Antibody replacements against a Clostridium HTH domain-containing protein

An arginine stood near the start of a helix, just past a short glycine-lysine-proline loop, in the site on this Clostridium HTH domain-containing protein. The binder facing it was an antibody Fv. A structure prediction model produced all the structures and binding outcomes described here, and none was measured.

Target sequence: MGRFLLTREDIEKLEKNKYVAKASETTITYTFEFKRLFIDEYIAGKPARKIFAENGFDIAMIGIKRVEESAARWEKAYDKGGILALDKATRTPRYRNVNR

Starting Fv: VH: EVKLEESGGGLVQPGGSMKLSCVASGFTLINKPMNWVRQSPEKGLEWVAEIKNSEHRGGTHYAESVKGRFTISRDDSKSSVYLQMNNLRPEDTGIYYCTRRRDSTLAYWGQGTLVTVSA VL: DIVLTQSPASLAVSLGQRATISCRASESLLEYGQYALNWFQQKPGQPPKLLIYSGSHLESGVPARFSGSGSGTDFSLNIHPMEEDDIAMYFCQQDLDFPWTFGGGTKLEIK

This is the structural model for those sequences.
């Protein structure tokens, strides 16, 4: 039941994945591109485990709890603020002149 | 709190039609696939149909037993999902539940509405 | 279609004892290290209520006396200790592939 820690070898493997911006013992930071891909397929009904596995993630390594927590967090963000809420790098003040 | 409320059930003769409604609250319906599942003593629980959000590929899916007769639809502005049932048969009799998935799991269910198809 | 066979169809268990309900799938429900098997409780006049998801994960708000186990094609729901509130129908359900299918149900009663 405790937190699932990533080994040095796990981190090295994760950082080779184009959808991983960086990884540490406790945290995986995903790219905006992956979050966008994820939410599109997820709200269409594809299971989170399948989306992660098909995009190069080993569920046994990262743990299903991590997948579930990411899915919940990104879905909640999407529900509140759409696709742009998934990426802090593109976050802008809430003005109406957002590109497109 | 997620709530799903079905309505529109009742008695109908074989060959007839009926439209079920499901009003959703407590979540952002427009972003969610929605489902109908039915239950009868003879067949137990049976998944019937799923509708994806309006912006998504795949659209709708149906159990083989209802293809061509049932149509699932949504009106996100009214927070509602519908099941149009045509050419009804006695074996369509049952309690119809509106359901929503969490991930792939049918975690949220309405109270159901009874449909009776009988001469 | 994936067929789920529940056993027994009916079960009577004394208060405080263990109830065990089995579900067998016609094919493996393993996908990416997870089992696509859920358990539901249904009381008279109520919709099904989710108890266990992904084979063994307890749904929030469900008492710890409920547990799920199994692998591949063979799964079990355990209730220990049995309480009066647990008198209900129980269903397994697979969410591996469309069409989603359910087991035939198990009626659980107090002996």
């Amino acid at each position: 039941m405790g937190r699932f820690l990533l080994t040095r070898e796990d981190i090295e493997k994760l950082e080779k994945n184009k959808y991983v911006a960086k990884a540490s013992e406790t945290t995986i930071t995903y790219t905006f591109e992956f979050k966008r891909l994820f939410i599109d397929e997820y709200i269409a009904g594809k299971p989170a485990r399948k989306i992660f596995a098909e995009n190069g993630f080993d569920i046994a390594m990262i743990g299903i709890k991590r997948v579930e927590e990411s899915a919940a967090r990104w879905e909640k963000a999407y529900d509140k603020g759409g696709i742009l809420a998934l990426d802090k790098a593109t976050r802008t003040p809430r003005y109406r002149n957002v590109n497109r | 709190e997620v709530k799903l409320e079905e309505s529109g059930g009742g008695l109908v003769q074989p060959g007839g039609s009926m439209k079920l409604s499901c009003v959703a609250s407590g979540f952002t319906l427009i972003n969610k696939p929605m489902n109908w599942v039915r239950q009868s003593p003879e067949k137990g629980l049976e998944w019937v149909a799923e509708i994806k959000n309006s912006e998504h590929r795949g659209g709708t899916h149906y159990a083989e037993s209802v293809k061509g007769r049932f149509t699932i639809s949504r009106d996100d502005s009214k927070s509602s999902v519908y099941l149009q049932m045509n050419n009804l048969r006695p074996e369509d009799t049952g309690i119809y539940y509106c359901t929503r998935r969490r991930d792939s799991t049918l975690a949220y269910w309405g109270q159901g509405t009874l449909v009776t198809v009988s001469a | 279609d994936i067929v789920l066979t529940q056993s027994p169809a009916s079960l009577a268990v004394s208060l405080g004892q263990r109830a065990t309900i089995s579900c067998r799938a016609s094919e493996s429900l393993l996908e990416y290290g997870q089992y696509a098997l859920n358990w539901f409780q249904q009381k008279p006049g109520q919709p099904p209520k989710l108890l266990i998801y992904s084979g063994s994960h307890l749904e929030s708000g469900v008492p710890a006396r409920f547990s799920g186990s199994g692998s591949g094609t063979d799964f079990s729901l355990n209730i220990h200790p049995m309480e009066e509130d647990d008198i209900a129908m129980y269903f397994c359900q697979q969410d591996l592939d469309f069409p989603w299918t359910f087991g035939g149900g198990t009626k659980l009663e107090i002996k």

Numbering runs sequentially along each chain. Antibody residues carry HC (heavy chain) or LC (light chain), and residues without a prefix belong to the target.

At the start, the HC covered the G45 to P47 loop and nearby helical residues, including I43, A44, E75 and D79. The LC met the arginine, R49, along with K50, A53 and I64. Each mutant was built from and compared with the reference, the best design up to that point.

HC K32Y, in CDR-H1, was predicted to be very harmful. The lysine had packed on E75 and formed salt bridges with E75 and D79, whereas the mutant could not be placed reliably on the target. A neutral ring probably could not replace a positive charge between these acids.

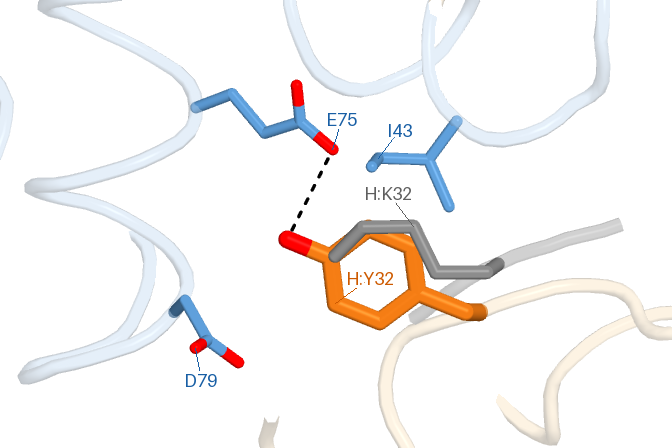
HC K32Y near target I43, E75 and D79, with the old side chain gray, the new one orange and target residues blue. The close-ups each come from a single predicted structure, whose polar contacts are dashed; the discussion ignores those that don't recur across predictions.

HC T28Y+N31L+N53W+D103M scored far below the reference. HC T28 had lain against D79, HC N31 had hydrogen-bonded to it, and HC N53 had touched I43. HC D103, in CDR-H3, had made hydrogen bonds involving the backbone at Y42 and A48. With no dependable model of the complex, the loss could not be assigned to one replacement.

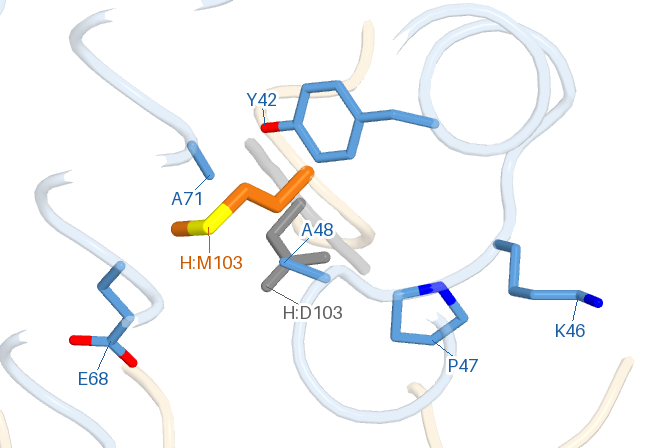
HC D103M with target Y42, K46, P47, A48, E68 and A71.

LC Y32Q was computed to be strongly unfavorable. This CDR-L1 tyrosine had rested on K50 and A53, and the glutamine mutant's binding position was uncertain. A broad ring may cover the lysine's aliphatic stem and the alanine's methyl better than a flexible amide can.

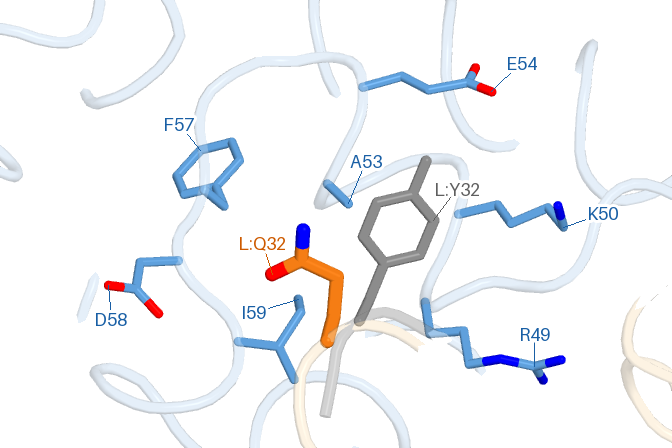
LC Y32Q with target R49, K50, A53, E54 and neighbors.

LC H57Y, in CDR-L2, was predicted to be harmless but no improvement. The histidine had only grazed I64, while the larger tyrosine packed on I64 and K65. The added contact brought no evident benefit, and the replacement was not kept.

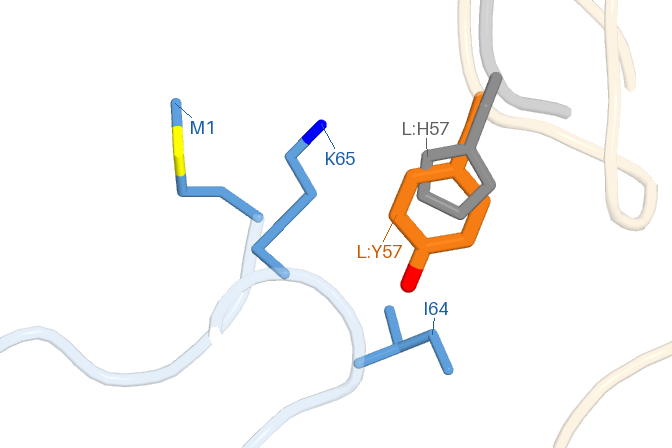
LC H57Y with target M1, I64 and K65.

HC N53L+D103Y with LC E31Q+D95Y scored far below the reference, leaving no trustworthy arrangement of the partners. The mutant removed the charge that let LC E31 form a salt bridge with R49, and also the acid of LC D95, which lay at that arginine's edge. It altered the HC contacts at I43 and Y42 as well, so several causes were possible.

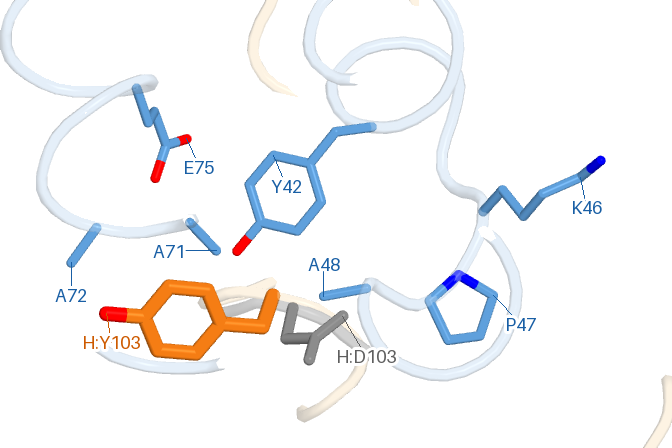
HC D103Y, laid onto the earlier design's pose, with target Y42, P47, A48 and neighbors.

HC N31Q+K32D+D103M with LC Q34E was predicted to be very harmful, and its placement was unreliable. An aspartate at HC 32 would be expected to repel E75 and D79. However, the contacts of HC N31 with Y78 and D79, HC D103 with Y42 and A48, and LC Q34 with R49 and I64 were also at stake.

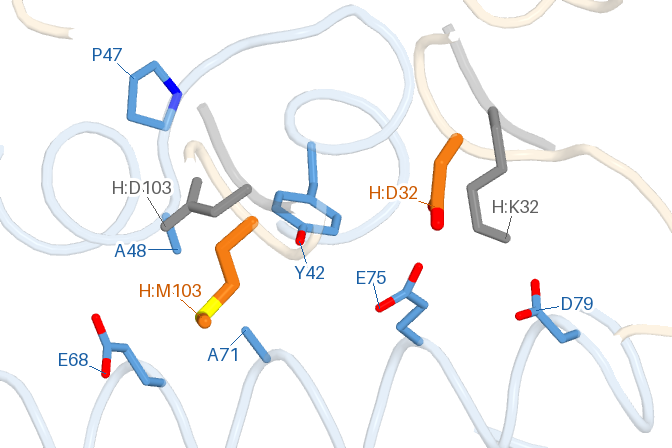
HC D103M and HC K32D with target Y42, A48, E75, D79 and neighbors.

HC T28L+N31H+R101K with LC Y32F was computed to be strongly unfavorable, with no well-defined complex. HC R101 had hydrogen-bonded to the G45 backbone, which a shorter lysine might not reach. LC F32 kept a ring but lacked the hydroxyl. Because the HC residues beside D79 also changed, neither conservative replacement could be judged alone.

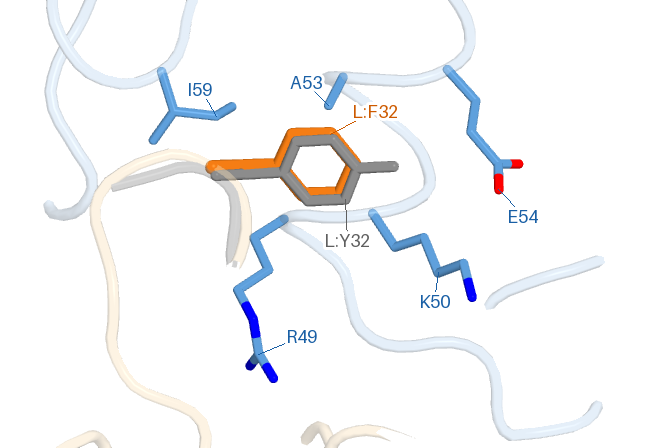
LC Y32F with target R49, K50, A53, E54 and I59.

HC P33L scored far above the reference and became the new one. The CDR-H1 proline had touched I43; the leucine packed on G45, and HC N31 now reached I43. Glycine has no side chain, so a longer nonpolar residue plausibly fitted against the exposed backbone. Removing proline may also have let the antibody loop resettle. The gain came although HC T28 lost its contact with D79, HC N31 its hydrogen bond to D79, and HC K32 some packing on E75.

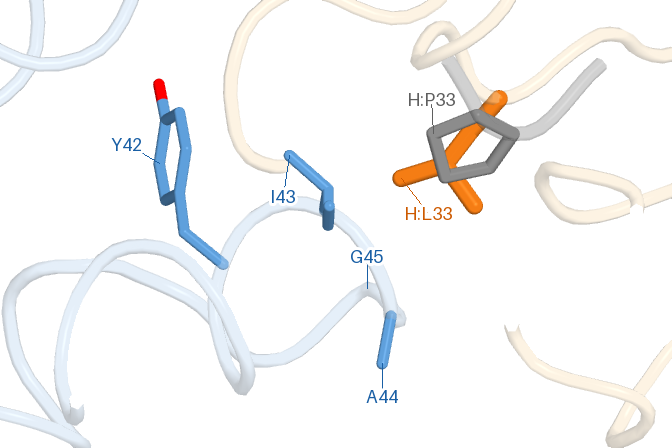
HC P33L with target Y42, I43, A44 and G45.

HC T28V+S104T with LC Q34V+H57Y was predicted to be helpful, and all were carried into the new reference. HC V28 restored packing on D79, and HC T104 settled on P47, which the serine had by then only brushed. LC V34 kept the glutamine's contacts with R49 and I64, LC Y57 covered I64 and K65, and LC D95 gained a backbone hydrogen bond with R49. More nonpolar surface against proline and isoleucine could explain the gain, but no replacement could take sole credit. LC H57Y alone had earlier made no difference.

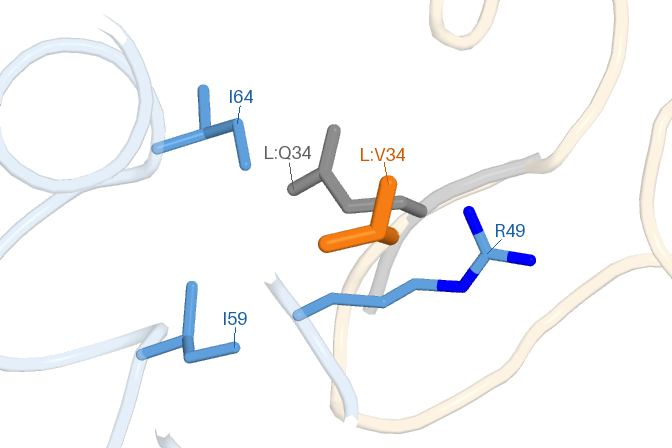
LC Q34V with target R49, I59 and I64.

HC H56F, in CDR-H2, scored level with the reference and was dropped. The histidine had packed on I43 and A44, while the phenylalanine merely skimmed D40 and I43. The looser fit had little predicted cost, suggesting that this contact was secondary.

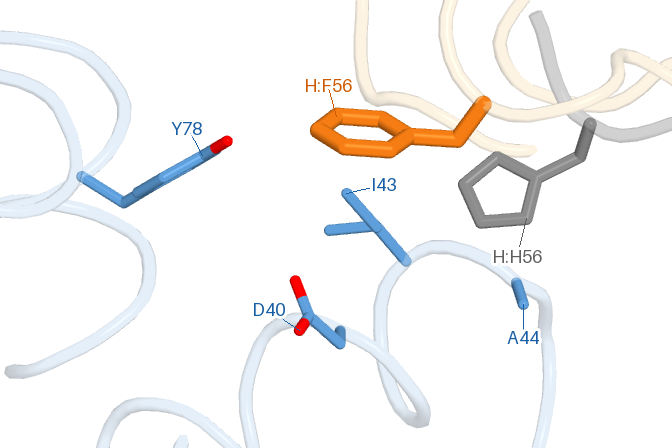
HC H56F with target D40, I43, A44 and Y78.

HC K32Y, made in the current reference, was computed to be unfavorable. This time the complex could be modelled: tyrosine packed on E75 and D79, but the salt bridges were gone. LC Y32 also picked up contact with R49. The penalty was smaller than before, yet again implied that packing could not substitute for charge here.

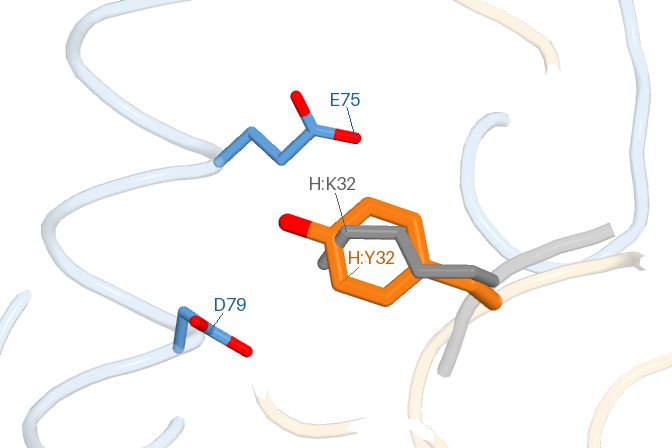
HC K32Y with target E75 and D79.

HC S54K was predicted to be harmless, without a gain that would have kept it. Neither side chain at this CDR-H2 position touched the target consistently, so the new charge apparently had no partner. A distant contact appeared between LC V34 and I59.

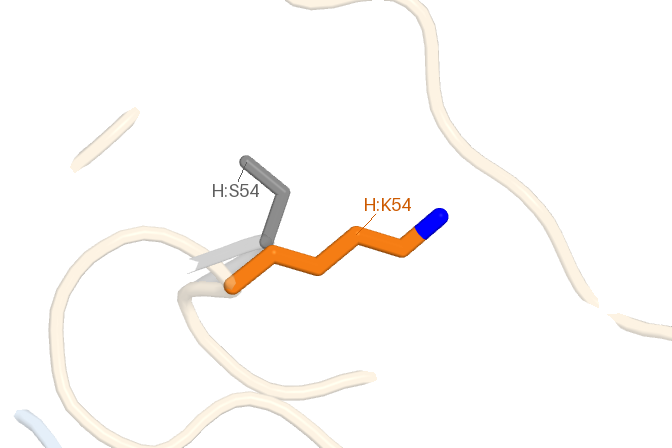
HC S54K, with no target residue close enough to be drawn.

HC K32R+L33A+T104S with LC D95Y scored far below the reference. HC R32 preserved the salt bridges, but HC A33 no longer reached G45, and HC R101 lost its hydrogen bond there. HC S104 traded packing on P47 for a hydrogen bond to R49, while LC Y95 packed on R49 in place of the backbone hydrogen bond. The framework residue LC Y53 also lost its hydrogen bond to K65. A weaker hold on the target loop fitted the earlier leucine result, though this mutant did not isolate it.

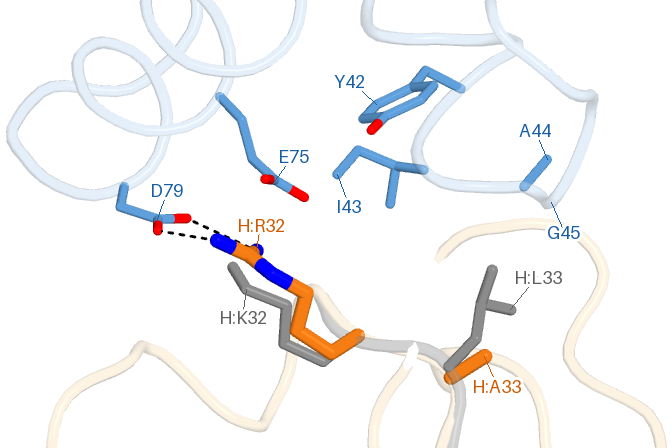
HC K32R and HC L33A with target G45, E75, D79 and neighbors.

HC E55I, in CDR-H2, was computed to be neutral and was not retained. The glutamate had made no lasting contact, and the isoleucine only just reached Y78. HC N53 gained a hydrogen bond to the I43 backbone while HC D103 lost packing on A48, changes that may have offset each other.

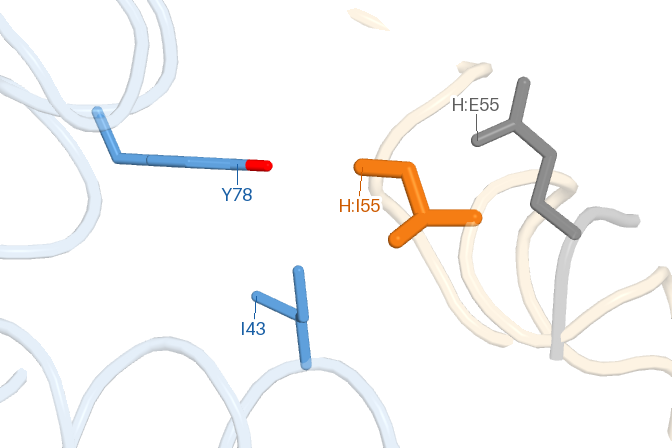
HC E55I with target I43 and Y78.

HC D103E with LC A36N+Y57S+D95L was predicted to be very harmful. The longer HC E103 stayed on Y42 and formed a salt bridge with R49, but gave up A48. LC N36, formerly a marginal alanine, hydrogen-bonded to R49, and LC E31 and LC Y32 added contacts there. Meanwhile LC L95 let go of R49, LC S57 left I64 and K65, and LC Y53 lost its bonds to K65 and E68. The new interactions with the arginine apparently did not repay these losses.

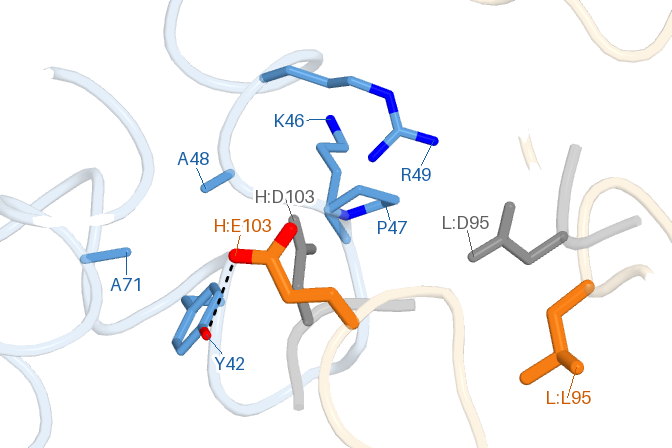
HC D103E and LC D95L with target Y42, A48, R49 and neighbors.

HC T104S+A107L with LC V34Q+A36L scored below the reference. HC S104 again bonded to R49 instead of packing on P47, and LC Q34 kept only I64. LC L36 and LC Y32 packed on R49, while HC 107 stayed clear of the target. HC D103 lost packing on A48, and LC D95 lost its hydrogen bond. The result was consistent with a preference for small branched residues at HC 104 and LC 34, although the added leucines could also have contributed.

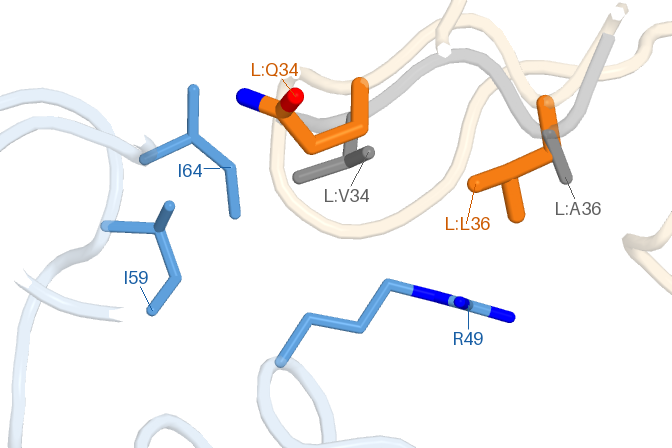
LC V34Q and LC A36L with target R49, I59 and I64.

HC N31V+K52M+R102W+T104W was computed to be strongly unfavorable, and no credible binding position emerged. HC N31 had packed on I43 and Y78, and HC K52 had donated a hydrogen bond to the A44 backbone, which a methionine side chain cannot do. Tryptophans at HC 102, previously just grazing Y42, and HC 104, against P47, may also have crowded CDR-H3.

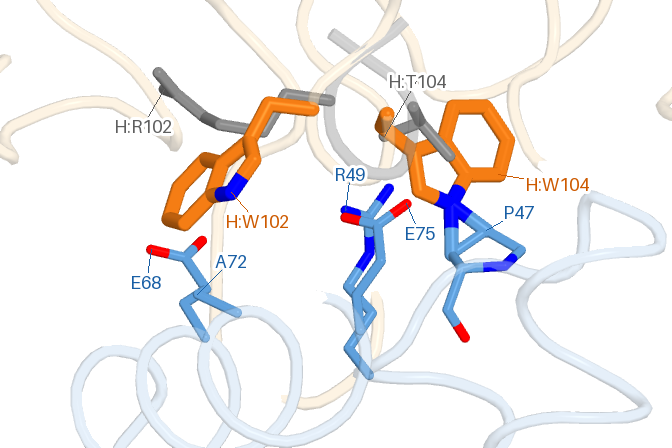
HC T104W and HC R102W with target P47, R49, E68, A72 and E75.

The best design overall carried HC T28V+P33L+S104T and LC Q34V+H57Y. It scored far above the starting Fv, and its interface was predicted with confidence.

Final Fv: VH: EVKLEESGGGLVQPGGSMKLSCVASGFVLINKLMNWVRQSPEKGLEWVAEIKNSEHRGGTHYAESVKGRFTISRDDSKSSVYLQMNNLRPEDTGIYYCTRRRDTTLAYWGQGTLVTVSA VL: DIVLTQSPASLAVSLGQRATISCRASESLLEYGVYALNWFQQKPGQPPKLLIYSGSYLESGVPARFSGSGSGTDFSLNIHPMEEDDIAMYFCQQDLDFPWTFGGGTKLEIK

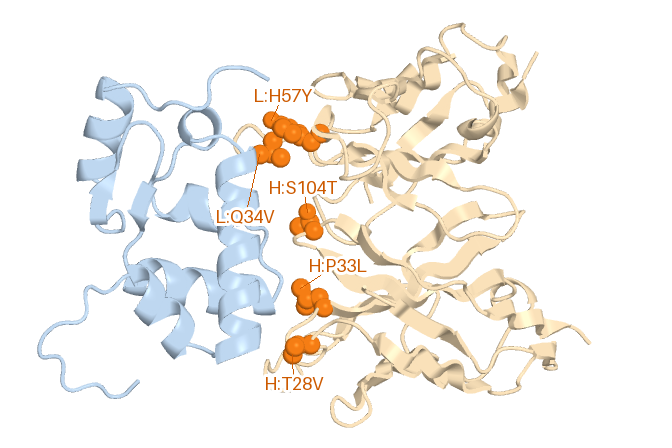
The whole final complex, with the target pale blue, the binder pale orange and side chains that differ from the start as orange spheres.

The predictions favored a binder with a positive charge at HC 32 facing E75 and D79, leucine at HC 33 against G45, and tyrosine at LC 32 over K50 and A53. These preferences had support from single replacements. Evidence from combinations favored modest branched side chains at HC 28, HC 104 and LC 34, against D79, P47 and the R49/I64 surface respectively, with tyrosine at LC 57 over I64 and K65.

The favored design also kept hydrogen-bond donors at HC K52 and HC R101 for the A44 and G45 backbone, the short acid HC D103 by Y42 and A48, and LC E31 and LC D95 at R49. These were only ever replaced in groups, so their individual value remained uncertain. Single replacements at HC 54 to 56 changed little. The predictions argued against removing the charge at HC 32 or the ring at LC 32, against combinations that put bulky residues into CDR-H3, and against adding contacts to R49 at the expense of the neighboring loop and helices.